Student: The target here is a cyclase family protein from bacteria, and the binder is a nanobody, the small single-domain kind of antibody. Residues are numbered straight along each chain as shown, not by an antibody scheme.
Target sequence: MLAWRGADSRRGWTPQDGHFAKGRKTLDQIPVTQLIAPAVKIDVSAKVAANRNYQISAEDFTDWESAHGRIPDGNIVLLQTGFGQYWPDEAKYLGTVKRGPEGVAELQFPGLHPAAAAWLTRNRQVNAVGIDTASIDHGQSESYGSHVALMTHDIPAFENVANLDKLPAEEIQVVALPMKIKGGSGGPLRIVAFVPDGG
Starting binder sequence: QVQLQESGGGVVGPGGSLRLACAFSGRISSIIVMAWFRQTPGEERDFVAAILLSSGMTSYGDFVEGRFTITRDNAKNTVNLQMNFLKPEDTADYYCAAIAIESENDASEYWGQGTQVTVSS

Predicted structure:
């Protein structure tokens, strides 16, 4: 079950927006129905445990589909790396506590491989992609290729997503909306996930 | 517009129970989610629970650990939070919130004014 998620500090996390997508819609231009959608969860935490800089591949998607069926059109795809367990320990979650260009050079966390992002845009019809790391691109990314691939097709990315370990692989309903949580400031996006429960 | 009013807060001993209620009115048909949050002084708001009004599906924050239950009463246009096995850590202002669709590309959140829950030893 997902809850409110906003980057508490916002510092050092600048390259994932705007700089990589031409024709990118602003959040107010994305239909609400694109962000209120069923979802699937793809768990790569075992692979990330073996390599903290793991880049999620198109084979991770096709392997998931072998077990669960084709990713349905109009779904949100949630990527569980297991890095959510390190939140809010900045050193573990980001791989560094340093700020500025030196800190950016030391970022160490998994992400979506740009070829896998492109695979999604060419082969499936997804509404959005979420990940439990600080960026959809892995920490050492210099090109931000996954941001570019997704944003070129008006597919937003949700980052720092909490509690993915508590979700099943499918039968998830997501509401991901921009909201202000408290007076004077708010997070950029809130994500709530709903799952069937026995009551 | 949507109006939210909480009630049911109070003081209870450890292990006790309280039932919070949130009455909602106005453009009720535009509401898609009702939720509860809590806030202690100097902290950010913590997610407690949510209910998706179309299906009755629910979501709970990590610290709830099965102790709280969110339900909707359609006849009264209220959402309730049953809080059991209360701990001193549950002491907070509890806020009702709603997510409403305003237009094709726009949604808004609405907040109540809060109700205080105090769990004292």
């Amino acid at each position: 079950m997902l809850a409110w998620r906003g980057a508490d500090s916002r510092r050092g996390w600048t390259p994932q927006d705007g700089h990589f997508a031409k024709g990118r819609k602003t959040l107010d231009q994305i239909p609400v129905t694109q962000l209120i959608a069923p979802a699937v969860k793809i768990d790569v935490s075992a692979k990330v445990a073996a390599n903290r800089n793991y880049q999620i591949s198109a084979e991770d998607f096709t392997d998931w589909e072998s077990a669960h069926g084709r990713i349905p059109d109009g779904n949100i795809v949630l990527l569980q790396t297991g890095f959510g367990q390190y939140w809010p320990d900045e050193a573990k979650y980001l791989g560094t506590v340093k700020r500025g260009p030196e800190g950016v050079a030391e970022l160490q966390f998994p992400g979506l491989h740009p070829a896998a992002a492109a695979w999604l845009t060419r082969n499936r019809q997804v509404n959005a992609v979420g990940i439990d790391t600080a960026s959809i691109d892995h920490g050492q990314s210099e090109s931000y290729g996954s941001h570019v691939a997704l944003m070129t097709h008006d597919i937003p990315a949700f980052e720092n997503v909490a509690n993915l370990d508590k979700l099943p692989a499918e039968e998830i309903q997501v509401v991901a909306l921009p909201m202000k949580i408290k007076g004077g400031s708010g997070g950029p996006l809130r994500i709530v996930a709903f799952v069937p429960d026995g009551g | 517009q949507v109006q939210l009013q909480e009630s049911g807060g109070g003081v209870v001993g450890p292990g006790g129970s309280l039932r919070l209620a949130c009455a909602f009115s106005g453009r009720i048909s535009s509401i898609i989610v009702m939720a509860w949050f809590r806030q202690t002084p100097g902290e950010e708001r913590d997610f407690v629970a949510a209910i998706l009004l179309s299906s009755g599906m629910t979501s709970y924050g990590d610290f709830v650990e099965g102790r709280f239950t969110i339900t909707r009463d359609n006849a009264k246009n209220t959402v309730n939070l049953q809080m059991n096995f209360l701990k001193p850590e549950d002491t907070a202002d509890y806020y009702c919130a709603a997510i409403a669709i305003e237009s094709e590309n726009d949604a808004s959140e609405y907040w109540g004014q809060g109700t205080q829950v105090t769990v004292s030893s």
What does the binding site look like, and how does the starting design sit on it?

Tutor: The site is largely nonpolar, with charges around it. On the target, Val175, Leu177 and the run from Val192 to Val195 lie in strands, and Phe194 is the residue the binder uses most. Trp4 lies in a loop near the start of the chain, and a stretch from Asp28 to Ile36 forms another side of the site. Lys166, Lys180 and Arg190 supply positive charge. In the starting design, all three CDR loops take part, and so do some framework residues: the binder's Phe47 rests on the target's Trp4, and its Asp62 forms a salt bridge with Lys166. Everything we discuss, structures and effects alike, is a likely but unverified prediction from a structural model, not a measurement.

Student: Take Ile101 in CDR3, which rests against the target's Val32. In what direction, if any, would the mutation I101E be predicted to move binding to the target?

Tutor: Downward; the model expects weaker binding, so the starting design remains the best design so far. Ile101 gives Val32 a nonpolar partner. Glu101 holds no steady contact with the target at all. A likely reason is that a charged side chain gains little beside a nonpolar valine.

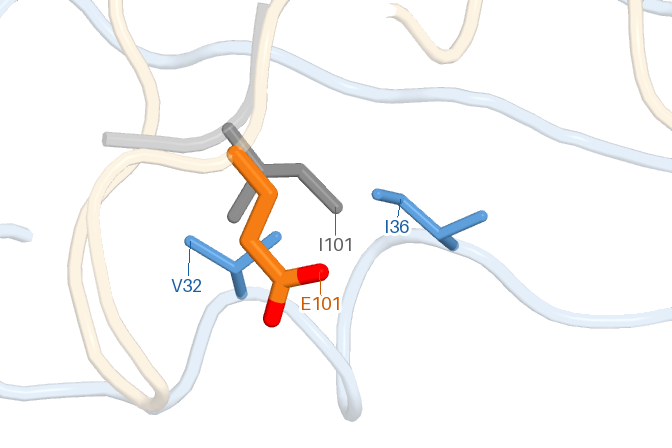
I101E beside the target's Val32 and Ile36, with the old side chain in gray, the new one in orange and the target's residues in blue. Dashes in these pictures mark polar contacts in a single prediction; the text goes by what most predictions agree on, which may be fewer bonds.

Student: Now CDR2. Ala50 is a small residue sitting against the target's Phe194. In which direction is A50F predicted to push binding?

Tutor: Downward, and by a large margin, so Ala50 stays. With Phe50 the model can no longer place the binder on the target with any confidence, which leaves no reliable new contacts to read. Size is the probable problem: phenylalanine is far bulkier than alanine, and the space beside Phe194 may not admit it.

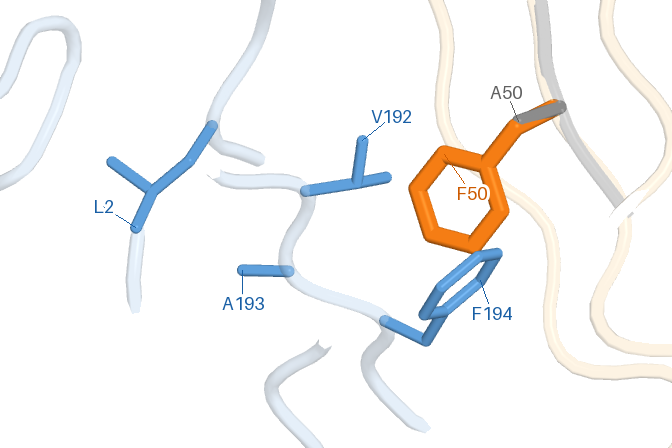
A50F laid onto the earlier design's pose, with the target's Leu2, Val192, Ala193 and Phe194.

Student: Next door is Ile51, also in CDR2. Is the I51V variant predicted to strengthen or weaken binding to the target?

Tutor: Neither; predicted binding stays about the same, and the best design so far keeps Ile51. The isoleucine only grazes the target's Phe194, and Val51 does the same. Both side chains are nonpolar and similar in size, so a small trim at such a light contact probably matters little.

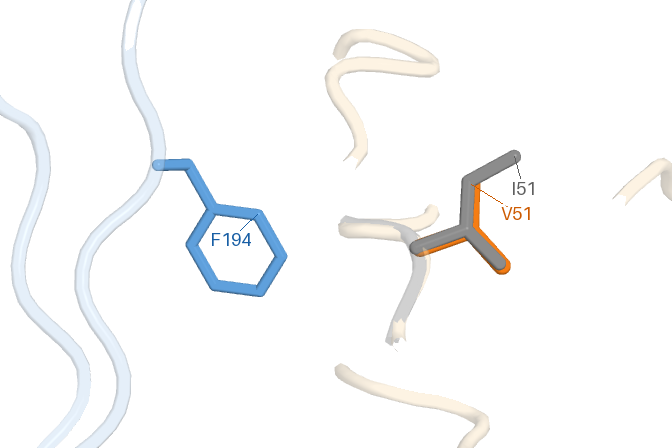
I51V near the target's Phe194.

Student: Asp106 in CDR3 lies near the target's Val32 without making much of it. Does D106E weaken the predicted interaction between the binder and the target?

Tutor: No, the predicted interaction is essentially unaffected, and Asp106 is retained. Glu106 does change partners: it lies against the target's Lys180, where Asp106 had only a marginal touch on Val32. Opposite charges make that a reasonable neighbor, yet the new contact brings no predicted gain, and the contacts don't show why.

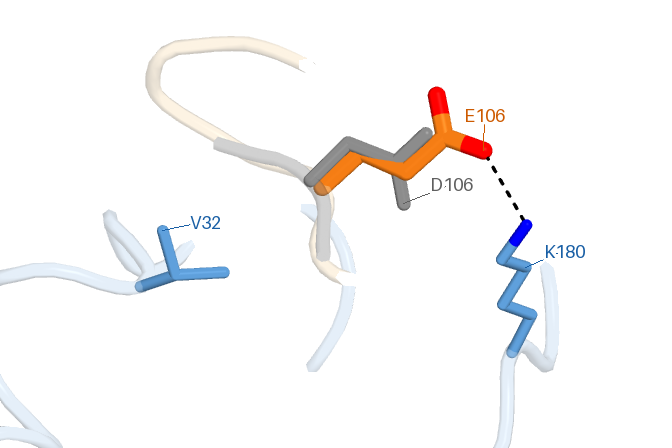
D106E with the target's Val32 and Lys180.

Student: Back to position 51, this time with a longer, more flexible side chain. Is it true that I51M would leave predicted binding to the target unaffected?

Tutor: Yes, essentially unaffected, so the best design so far still has Ile51. Met51 merely skims Phe194, just as the isoleucine does. Together with the valine variant, this suggests that position 51 tolerates different nonpolar side chains because it contributes little contact in the first place.

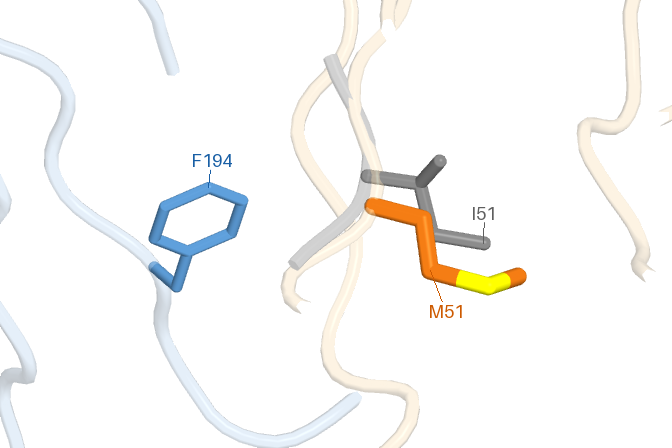
I51M near the target's Phe194.

Student: Asn105 sits in CDR3, close to the target's stretch from Asp28 to Val32. With respect to the target, is the N105A variant predicted to be an improvement on the best design so far?

Tutor: No, the two are predicted to be roughly equal, and Asn105 stays in place. The asparagine has only faint contact with Asp28, Gln29, Ile30, Pro31 and Val32. In the variant, the backbone of Ala105 forms a hydrogen bond to Lys180 instead. Cutting the side chain back probably costs little because it was doing little there.

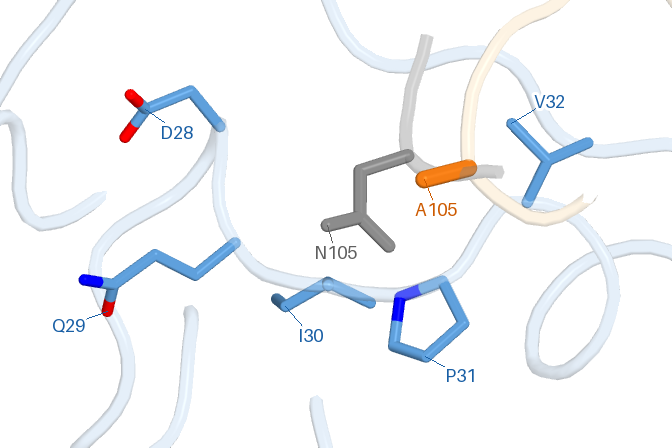
N105A with the target's Asp28, Gln29, Ile30, Pro31 and Val32.

Student: Thr58 in CDR2 has a hydrogen bond to the target's Asp197. In what direction, if any, would T58I be predicted to move binding?

Tutor: No direction; it is predicted to stay put, and Thr58 is kept. Ile58 gives up the hydrogen bond and gains only light touches on Phe194 and Val195. Either those touches make up for the loss or the hydrogen bond was worth little to begin with; the contacts don't settle which.

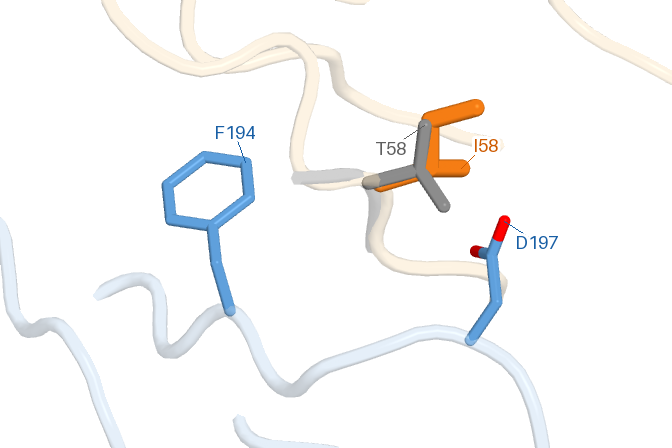
T58I with the target's Phe194 and Asp197.

Student: Leu52, also in CDR2, packs against the target's Gln173 and Phe194. In which direction is L52E predicted to push binding?

Tutor: Downward, and steeply, so the best design so far holds on to Leu52. With Glu52 in place the model finds no binding arrangement it trusts, and the new contacts can't be described. The likely culprit is the negative charge, which suits the nonpolar ring of Phe194 poorly.

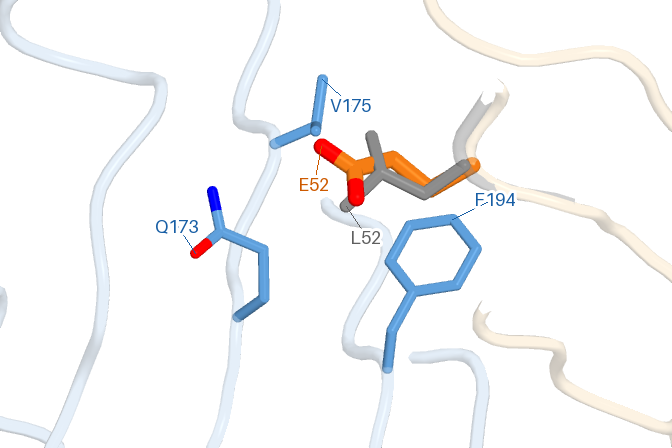
L52E with the target's Gln173, Val175 and Phe194.

Student: Glu109 in CDR3 does two jobs: it forms a salt bridge with the target's Arg190 and rests against Trp4. Is the E109P variant predicted to strengthen or weaken binding to the target?

Tutor: It is predicted to weaken it, so Glu109 remains. Pro109 keeps neither job and has no steady contact with the target. The binder's Phe47 also loses its packing on Trp4. Proline carries no charge, so it cannot replace the salt bridge with Arg190, and that is probably part of the cost.

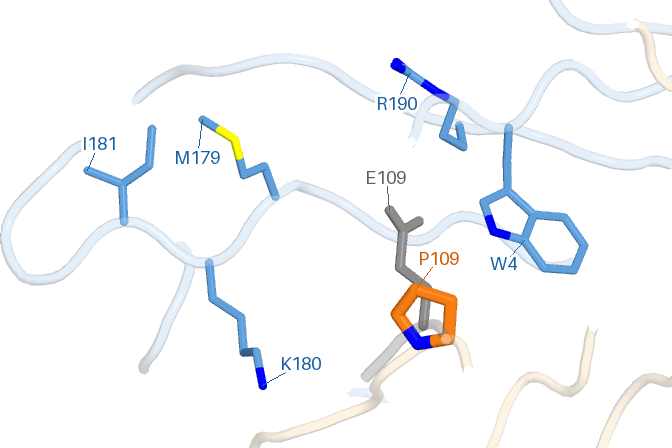
E109P with the target's Trp4, Met179, Lys180, Ile181 and Arg190.

Student: Ile99, in CDR3 as well, packs on the target's Leu177. Does I99L weaken the predicted interaction between the binder and the target?

Tutor: No, the predicted interaction is essentially unaffected, and the best design so far keeps Ile99. Leu99 packs on the same Leu177. The two side chains are equally nonpolar and equal in size, so one probably stands in for the other.

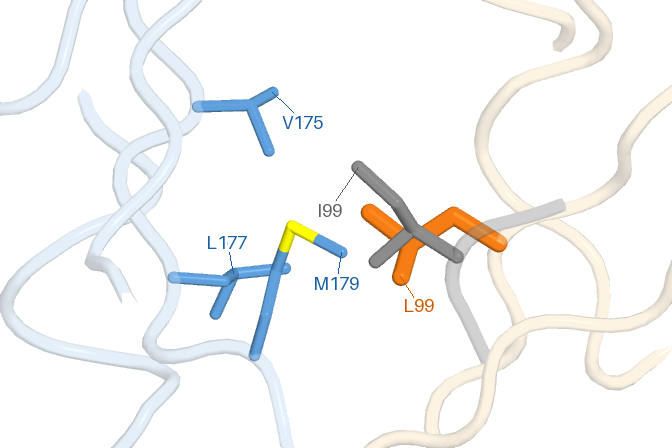
I99L with the target's Val175, Leu177 and Met179.

Student: Position 105 again, where Asn105 only brushes the target's stretch from Asp28 to Val32. Is it true that N105F would leave predicted binding unaffected?

Tutor: No, binding is predicted to rise, so N105F is carried forward and Phe105 belongs to the best design so far. The new side chain packs on Gln29, Ile30 and Pro31, where the asparagine had only loose contact. A large aromatic ring can cover more of this surface than asparagine or alanine, which is the likely source of the gain.

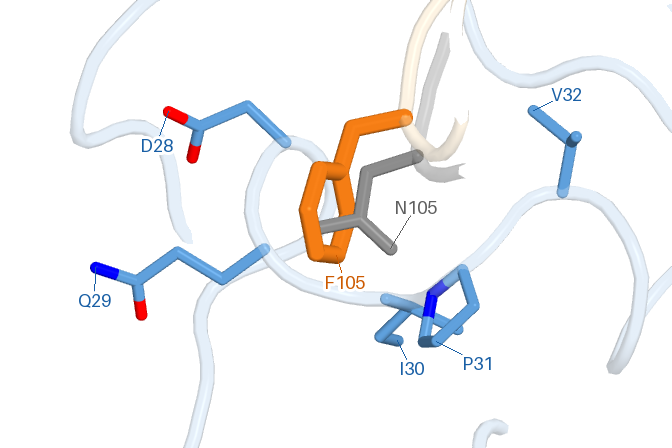
N105F with the target's Asp28, Gln29, Ile30, Pro31 and Val32.

Student: With Phe105 in place, consider Val33 in CDR1, which packs on the target's Val175 and Phe194. Is the V33S variant predicted to be an improvement on the best design so far?

Tutor: No, it is predicted to be a step backward, and Val33 stays. Ser33 only skims Phe194 and loses Val175. The change is felt beyond that position: the binder's Ala35, Phe37 and Ile99 all lose their packing on the target's Trp4. Serine is smaller and more polar than valine, so it probably fills this nonpolar spot poorly.

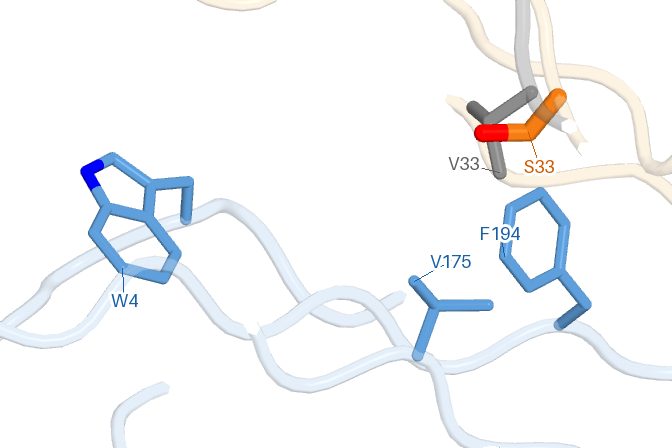
V33S with the target's Trp4, Val175 and Phe194.

Student: Met57 in CDR2 packs on four target residues: Gln173, Phe194, Val195 and Pro196. In what direction, if any, would M57F be predicted to move binding?

Tutor: Upward; the mutation is adopted, and the best design so far now carries both Phe105 and Phe57. Phe57 packs on the same four residues as the methionine did. The binder's pose shifts somewhat, and Val33 loses its packing on Val175. The contact list therefore doesn't explain the gain; an aromatic ring may simply suit this surface better than methionine's flexible chain.

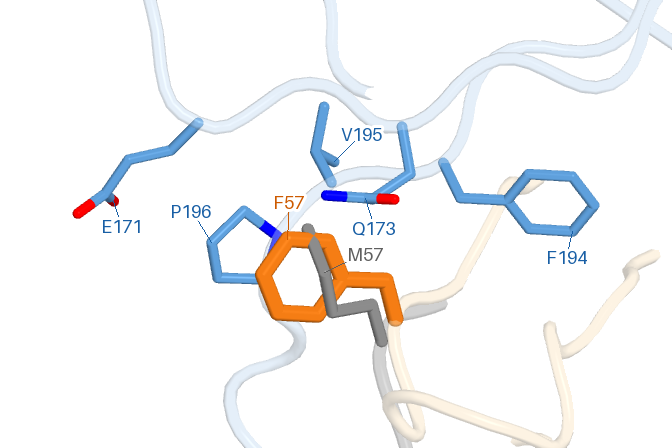
M57F with the target's Glu171, Gln173, Phe194, Val195 and Pro196.

Student: Returning to Ile101, which still packs on the target's Val32: in which direction is I101L predicted to push binding?

Tutor: Nowhere; it is predicted to stay put, and the best design so far keeps Ile101. Leu101 touches Val32, Thr33 and Ile36, but only lightly, while the binder's Glu104 gains packing on Pro31. Unlike the glutamate tried here earlier, leucine is nonpolar, which is probably why the swap is tolerated.

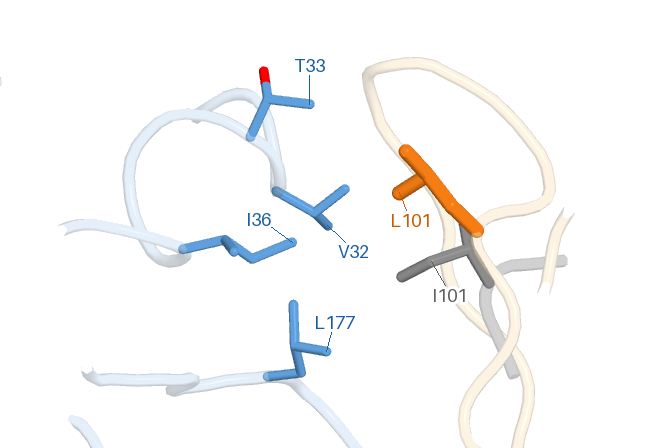
I101L with the target's Val32, Thr33, Ile36 and Leu177.

Student: And Leu52, with a polar side chain that carries no charge? Is the L52Q variant predicted to strengthen or weaken binding to the target?

Tutor: Neither; predicted binding stays about the same, and Leu52 is retained. Gln52 packs on Gln173 and Phe194, just as the leucine does. Glutamine and glutamate are close in size, so the contrast between them points to charge, rather than polarity alone, as the trouble at this position.

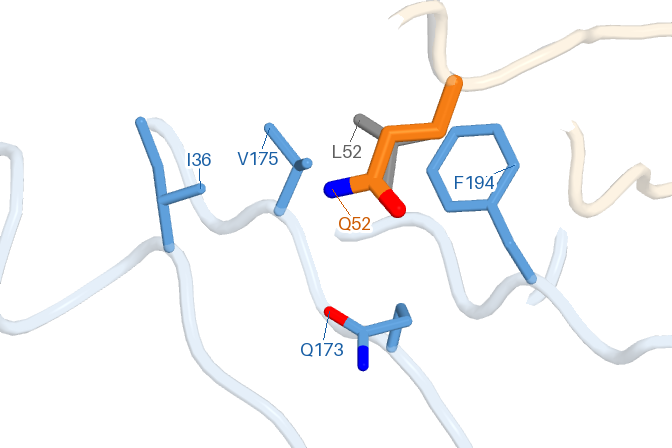
L52Q with the target's Ile36, Gln173, Val175 and Phe194.

Student: D106E was tried on the starting design, but the surroundings have changed. In the current best, Asp106 packs on the target's Lys180 and forms a salt bridge with it. Does D106E weaken the predicted interaction now?

Tutor: No, the predicted interaction is again essentially unaffected, and Asp106 stays. Glu106 makes the same packing and the same salt bridge with Lys180. Both side chains are negatively charged, so either can probably serve as the lysine's partner.

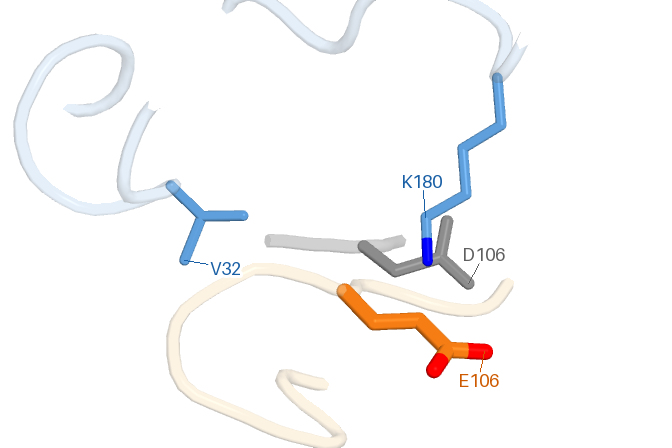
D106E with the target's Val32 and Lys180.

Student: Which design comes out best overall, then?

Tutor: The starting design plus N105F + M57F. Each mutation is predicted to help at the step where it is added, and the pair together is predicted to be far better than the start. The model is only moderately confident in the final interface.
Final binder sequence: QVQLQESGGGVVGPGGSLRLACAFSGRISSIIVMAWFRQTPGEERDFVAAILLSSGFTSYGDFVEGRFTITRDNAKNTVNLQMNFLKPEDTADYYCAAIAIESEFDASEYWGQGTQVTVSS

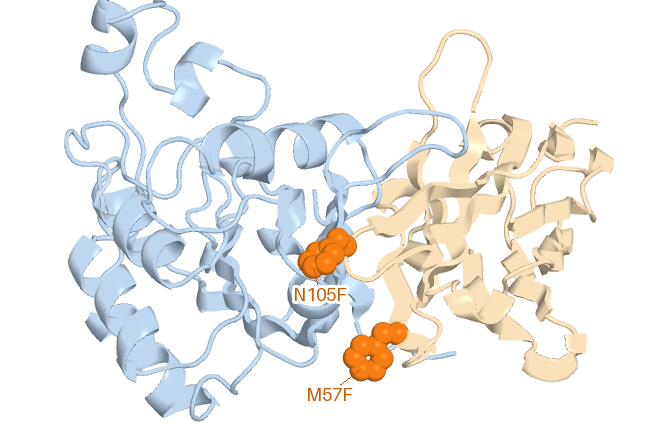
The whole final complex, with the target in pale blue, the binder in pale orange and the side chains that differ from the start as orange spheres.

Student: So what does this target want from a binder?

Tutor: Above all, the predictions favor nonpolar side chains facing its nonpolar surface. Around the target's Phe194, they favor valine over serine at position 33 and phenylalanine over methionine at 57. Position 52 accepts leucine or glutamine but not glutamate, and at position 50 the small alanine is far preferred to phenylalanine.

Facing the target's 28 to 36 stretch, position 105 rewards a large aromatic ring, while asparagine and alanine do about equally less. Position 101 should stay nonpolar: isoleucine and leucine serve alike, and glutamate does not. Against Leu177, position 99 takes either isoleucine or leucine.

Charge is favored where it has an opposite partner. Glu109 pairs with Arg190, and replacing it with proline is predicted to hurt, although packing around Trp4 is lost at the same time. At position 106, aspartate and glutamate both suit Lys180. Asp62 pairs with Lys166 in the final model too, but no variant tests how much that matters.

Positions 51 and 58 look forgiving of the changes tried, so they offer little leverage. The things to avoid are a negative charge pressed against Phe194 or Val32, a bulky ring at position 50, and a small polar residue at position 33.